# Nanobody variants against acyl carrier protein MbtL

The target is acyl carrier protein MbtL from Mycobacterium sp.

Target sequence: MQTSNSESVSAALTEILRDDMNVDIRRVTRESRLIDDVGLDSVAFAVGMVAIEDRLGVALTEEDLLSCDTVGDLEAAIQAKVPSSPSGQ

Starting nanobody, numbered sequentially rather than by an antibody scheme: EVQLVESGGGLVQPGGSLTLSCAASGSVSNILVMAWYRQAPGKKRELVAGIPNDYHTQYMDSVKGRFTISRDNAKNSVYLQMNSLRAEDTAVYYCAAYKWEDGRLKHYWGQGTLVTVSS

This is the structural model for those sequences.
Amino acid sequence: MQTSNSESVSAALTEILRDDMNVDIRRVTRESRLIDDVGLDSVAFAVGMVAIEDRLGVALTEEDLLSCDTVGDLEAAIQAKVPSSPSGQ
Amino acid sequence: EVQLVESGGGLVQPGGSLTLSCAASGSVSNILVMAWYRQAPGKKRELVAGIPNDYHTQYMDSVKGRFTISRDNAKNSVYLQMNSLRAEDTAVYYCAAYKWEDGRLKHYWGQGTLVTVSS
Repeated sequence: MQTSNSESVSAALTEILRDDMNVDIRRVTRESRLIDDVGLDSVAFAVGMVAIEDRLGVALTEEDLLSCDTVGDLEAAIQAKVPSSPSGQ
Repeated sequence: EVQLVESGGGLVQPGGSLTLSCAASGSVSNILVMAWYRQAPGKKRELVAGIPNDYHTQYMDSVKGRFTISRDNAKNSVYLQMNSLRAEDTAVYYCAAYKWEDGRLKHYWGQGTLVTVSS
């Protein structure tokens, strides 16, 4: 069974934000700024990065993260590194 | 590389206090965050508290006001002071370290120390 990369990444990122980074996701949108709006700090980023690799198999570099301002930016950075069609192989 | 050794777990009565310790060896200057996690039987591992280099500490909601994370750089150690303990705090507590290596963030875990809160 095939699922959309965008839907899978979005769902996983939402769970990571809520469960691993202790973010109140009820007010979070794709336009929410990671630092200014969501209030993420070094603890949350470190926890989130490890969780992203564990759950999605994506290892974001420091350079990748420095280019992310919003939740949408982070999702796009993850999406760019996730295989587009993992079915079968 | 970082090796982490937890200690200080044990049996304690409800309302009691306990201090957990985590001794780090290796390059602690490269560590971005030290943290405590816990995992109760049948439950997911959850972040309890984190302390980054700038000391902007983070706590899970259920432990705020009861637990305090701190560090002693002279001893390369991080502590979790747990006060007003409740049965729901019973879990194996794990120390974790998050460190930048070769442009990637890596994590290290200790072996865990058991905390049992029971009358």

Every structure and binding outcome here comes from computed predictions, not measurements.

## 1. What does Lys106Arg do to the nanobody?

The edit is predicted to be harmless, and the parent sequence, the best so far, stays unchanged. Neither lysine nor arginine at this CDR3 position holds a lasting contact with the target.

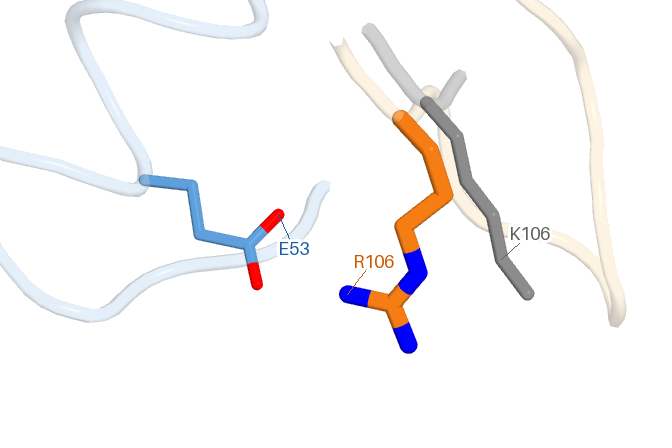
Lys106Arg near target Glu53, with the old side chain gray, the new one orange and target residues blue. Dashes in these pictures mark polar contacts in a single prediction; a bond that most other predictions lack is treated as absent in the text.

## 2. How does Leu32Asn + Arg104Leu fare?

It scores about level with the parent sequence and is not kept. In CDR1, position 32 shifts its faint contact from target Ala46 to Ser42. In CDR3, position 104 trades a salt bridge with target Glu53 for packing against Thr61. Binder Trp100 also reaches Thr61, while binder Tyr98 loses target Val47, so gains may offset losses.

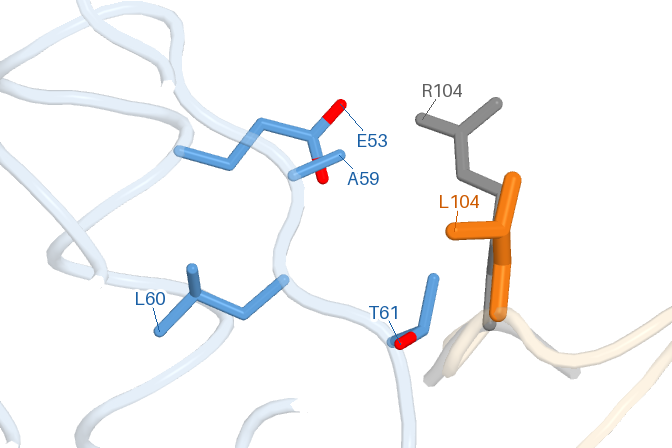
Arg104Leu beside target Glu53, Ala59, Leu60 and Thr61.

## 3. What happens with Gly103Leu?

Leucine is predicted to be tolerated, but is not carried forward. The glycine in CDR3 forms a backbone hydrogen bond with target Glu62, whereas leucine only brushes target Leu60 and Thr61. That bond appears dispensable.

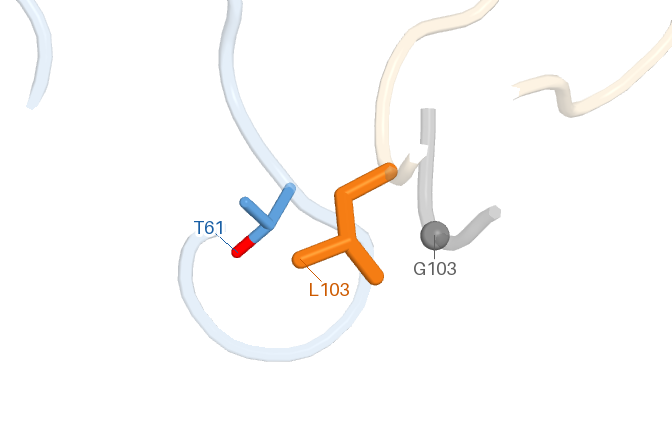
Gly103Leu next to target Thr61.

## 4. What is the effect of Gln58Tyr + Tyr98Met?

The modelled interface deteriorates sharply, and both edits are dropped. In the parent sequence, Gln58 in CDR2 rests against target Asp41 and Val43, and Tyr98 in CDR3 covers target Ala46, Val47 and Val50. The variant cannot be placed reliably, so its contacts are unknown, and neither edit can be blamed alone.

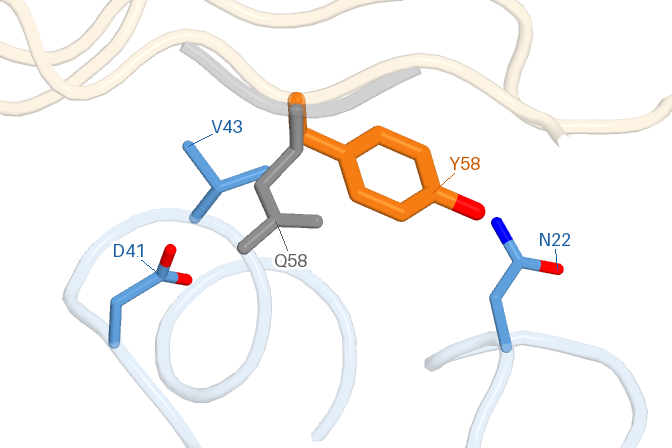
Gln58Tyr overlaid on the earlier pose, with target Asn22, Asp41 and Val43.

## 5. How does Gln58His compare?

It scores above the parent sequence and replaces it. Histidine preserves glutamine's packing against target Asp41 and Val43 and adds a hydrogen bond to Asp41. Its ring can donate a hydrogen bond to a carboxylate, which plausibly explains the gain.

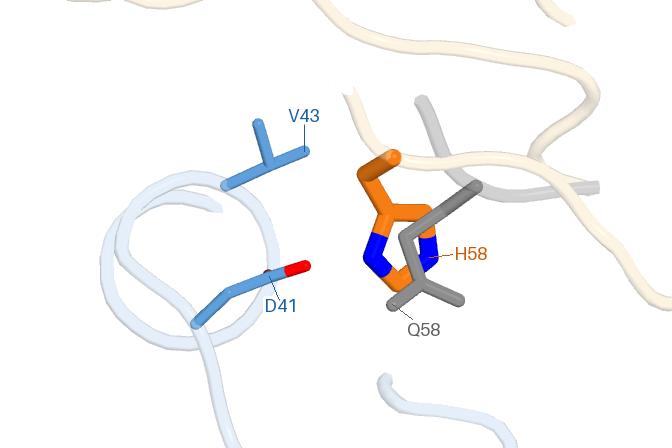
Gln58His with target Asp41 and Val43.

## 6. What comes of Tyr98Phe?

Removing the hydroxyl is predicted to be harmful, so tyrosine stays. Phenylalanine still meets target Ala46 and Val50 but loses Val47, which binder framework residue Leu47 picks up. The contacts do not fully explain the decline, since design 2 loses the same contact without an overall penalty.

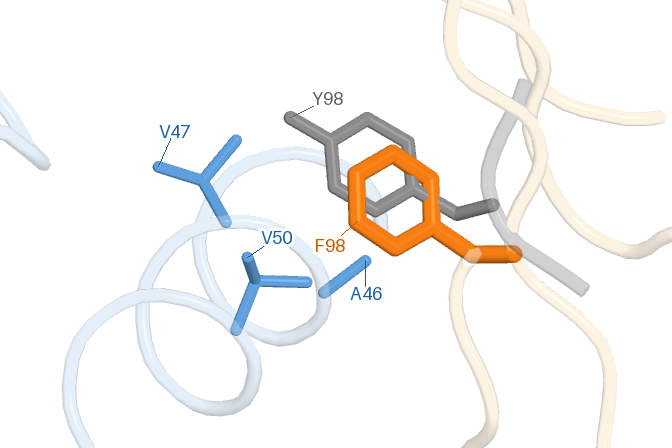
Tyr98Phe facing target Ala46, Val47 and Val50.

## 7. Where does Gly50Glu rank?

It scores far below the parent sequence and is discarded. Gly50 in CDR2 just grazes target Val43, and with glutamate no dependable binding arrangement emerges. A long, charged side chain may lack room there, and could be repelled by nearby target Asp41.

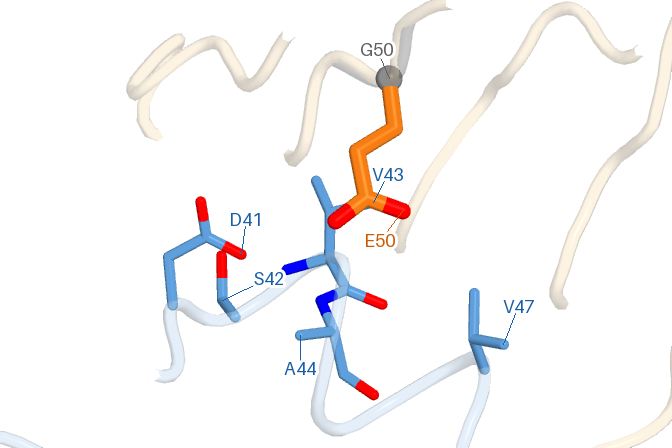
Gly50Glu overlaid on the earlier pose, with target Asp41, Ser42, Val43, Ala44 and Val47.

## 8. What does His107Arg change?

The modelled interface improves, and the edit joins His58 in the parent sequence. Like histidine, arginine at this CDR3 position lies against target Val50, but it also forms a salt bridge with target Asp54. Its length and positive tip seem suited to a nonpolar patch bordered by an acid.

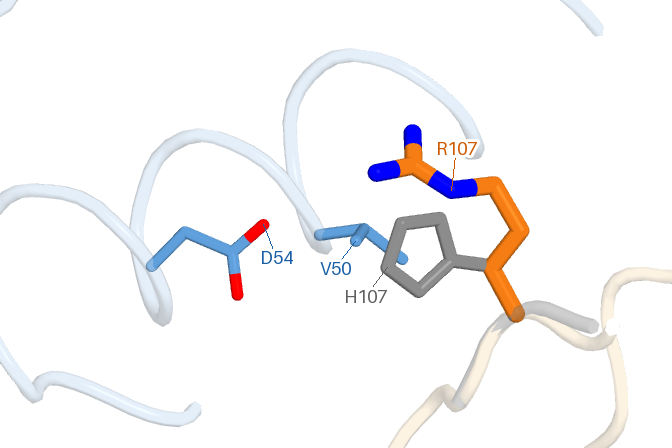
His107Arg with target Val50 and Asp54.

## 9. How does the interface respond to Gly103Arg?

The prediction hardly moves, and glycine remains. In the current parent sequence's model, Gly103 only skims target Leu60 and Thr61, and arginine does the same. The added charge finds no partner.

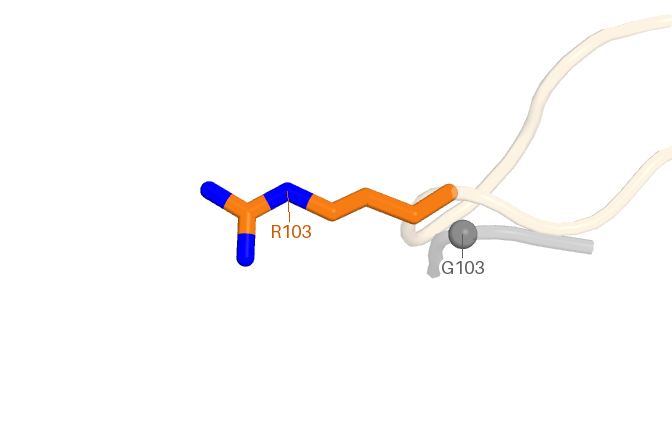
Gly103Arg, with no target residue close enough to draw.

## 10. What follows from Val33Asp + Ile51Val?

The pair is predicted to be severely damaging and is rejected. The contacts look unchanged: position 33 in CDR1 still sits against target Val43, and position 51 in CDR2 still scarcely reaches it. Pressing a charged aspartate onto a nonpolar side chain is a likely cost, although the edits are not tested separately.

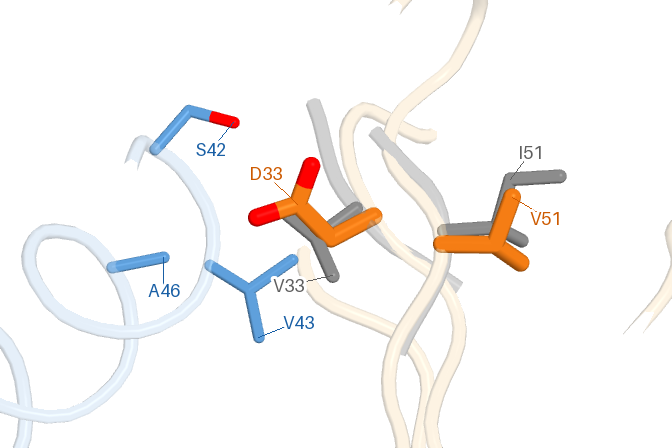
Val33Asp + Ile51Val near target Ser42, Val43 and Ala46.

## 11. What about Leu32Tyr + Tyr98Ile?

Together they are predicted to be advantageous, and both enter the parent sequence. Tyr32 settles against target Ala46, which leucine hardly reached, while Ile98 keeps the packing with target Ala46, Val47 and Val50. Elsewhere, binder Leu47 gains target Val47 and binder Gly103 regains its backbone bond to Glu62, though binder Leu105 loses target Val50. A closer fit to this nonpolar helical surface may be responsible, but the credit belongs to the pair.

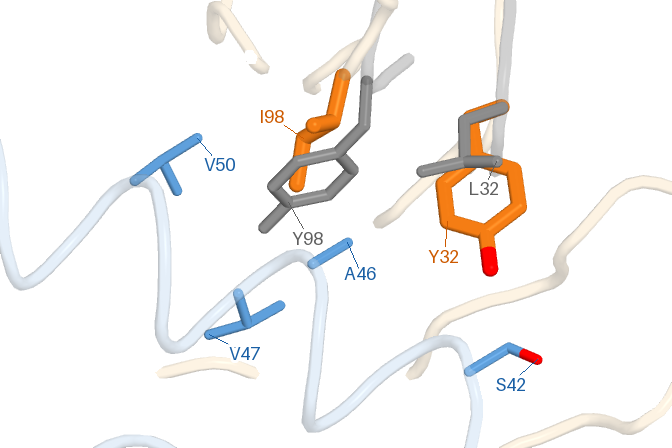
Leu32Tyr + Tyr98Ile with target Ser42, Ala46, Val47 and Val50.

## 12. How does Arg107Leu perform?

This design scores below the parent sequence, which retains arginine. Leucine maintains the contact with target Val50 but cannot form the salt bridge to Asp54. Together with design 8, this suggests that the charge pairing is what sets arginine apart.

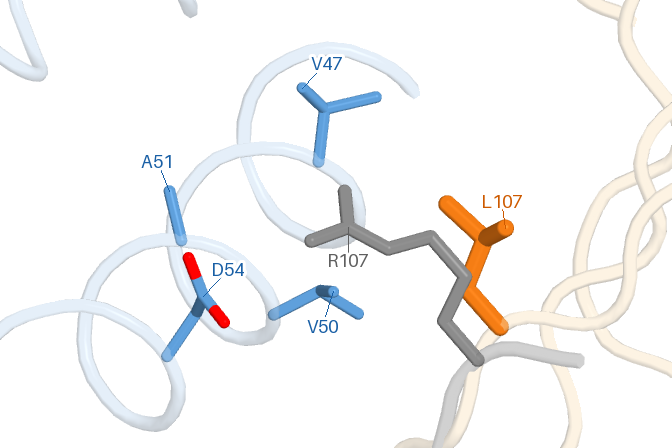
Arg107Leu beside target Val47, Val50, Ala51 and Asp54.

## 13. What results from Ile51Pro?

The modelled interface deteriorates greatly, so isoleucine stays. Proline makes fuller contact with target Val43, but binder Pro52 loses that residue, and binder His58 loses both its hydrogen bond and its packing with target Asp41. Proline restricts the backbone and lacks an amide hydrogen, so it probably distorts CDR2.

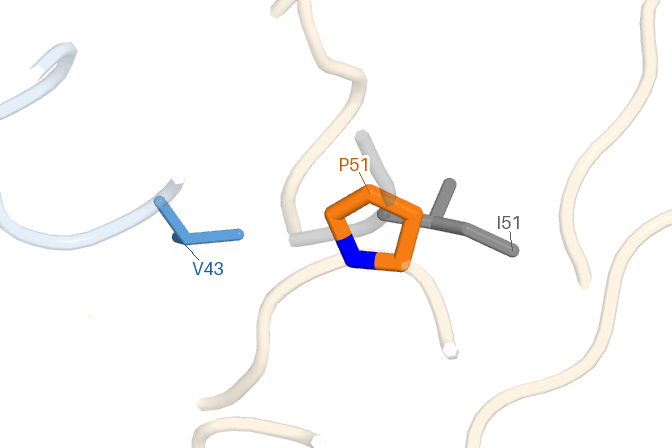
Ile51Pro next to target Val43.

## 14. Where does His58Ser stand?

Serine is predicted to be tolerated, without displacing histidine. In this parent sequence, His58 hydrogen-bonds to target Asn22 and Asp41. Serine keeps the Asp41 bond and the Val43 contact, but gives up Asn22 and the packing against Asp41. Meanwhile, binder Tyr32 gains target Phe45, and binder Gly103 loses its bond to Glu62. The Asp41 hydrogen bond, which glutamine did not make, may matter more than the ring.

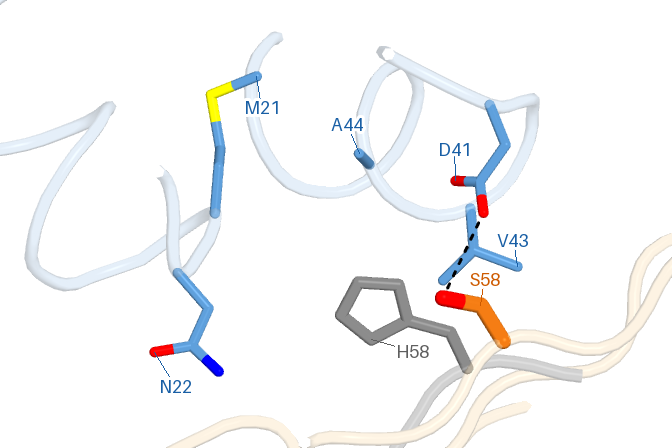
His58Ser among target Met21, Asn22, Asp41, Val43 and Ala44.

## 15. What does Arg104Thr bring?

The edit is predicted to be neutral and is not adopted. Threonine loses arginine's salt bridge to target Glu53, keeps the contact with Ala59 and adds Thr61. Binder Lys106 now pairs with Glu53, which may compensate.

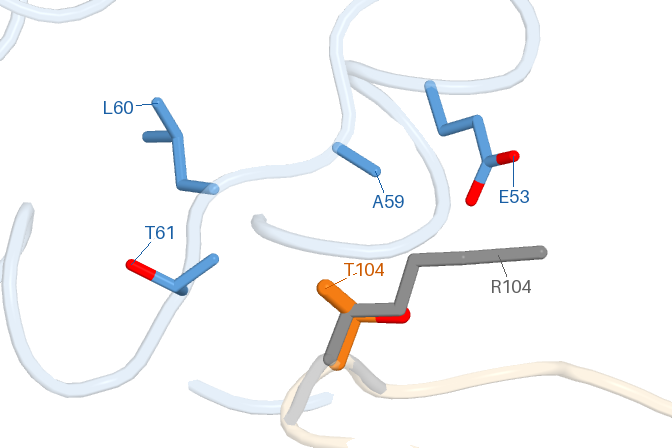
Arg104Thr with target Glu53, Ala59, Leu60 and Thr61.

## 16. How does Tyr59Gln + Leu105Ile turn out?

It scores far below the parent sequence, and neither edit is kept. Position 59 in CDR2 loses a glancing contact with target Asn22. In CDR3, Ile105 keeps target Ala46 and Met49 and adds Val50. Binder Trp100 gains target Met49, while binder Gly103 loses its bond to Glu62. These shifts neither explain so large a drop nor show which edit causes it.

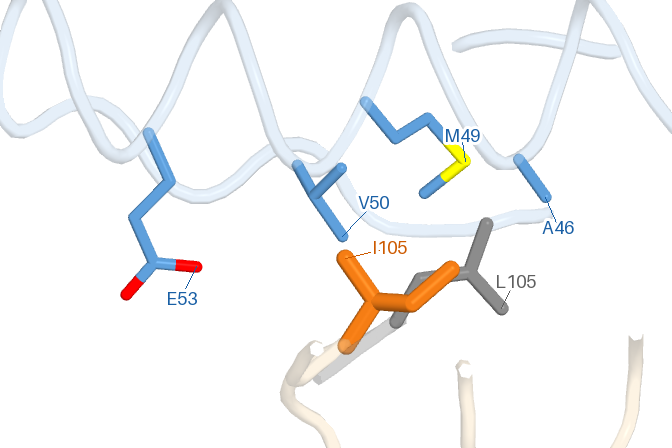
Leu105Ile facing target Ala46, Met49, Val50 and Glu53.

## Which design comes out of the series?

The overall best is design 11, which carries Leu32Tyr + Gln58His + Tyr98Ile + His107Arg. It scores far above the starting nanobody, and its interface is predicted with moderate confidence.

Final sequence: EVQLVESGGGLVQPGGSLTLSCAASGSVSNIYVMAWYRQAPGKKRELVAGIPNDYHTHYMDSVKGRFTISRDNAKNSVYLQMNSLRAEDTAVYYCAAIKWEDGRLKRYWGQGTLVTVSS

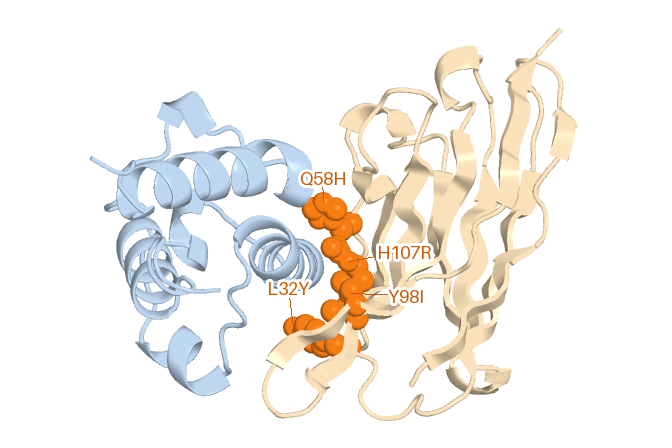
The final complex, with the target pale blue, the binder pale orange and side chains that differ from the start as orange spheres.

## What does this target want from a binder?

The predictions favor nonpolar cover for the helical surface formed by target Val43, Ala46, Val47, Met49 and Val50. Binder Tyr32, Val33, Leu47, Pro52, Ile98 and Leu105 supply it, with Tyr32 and Ile98 supported only as a pair.

At the edges, they favor partners for the target's acids: a hydrogen-bond donor such as histidine or serine at binder position 58 for Asp41, and arginine at 107 for Asp54. Binder positions 103, 104 and 106 accept the substitutions tried.

They disfavor glutamate at binder position 50, proline at 51 and phenylalanine in place of Tyr98. The pairs Gln58Tyr + Tyr98Met, Val33Asp + Ile51Val and Tyr59Gln + Leu105Ile are also predicted to be very harmful. The likely lesson is to preserve the shape of CDR2 and keep acidic side chains away from target Val43.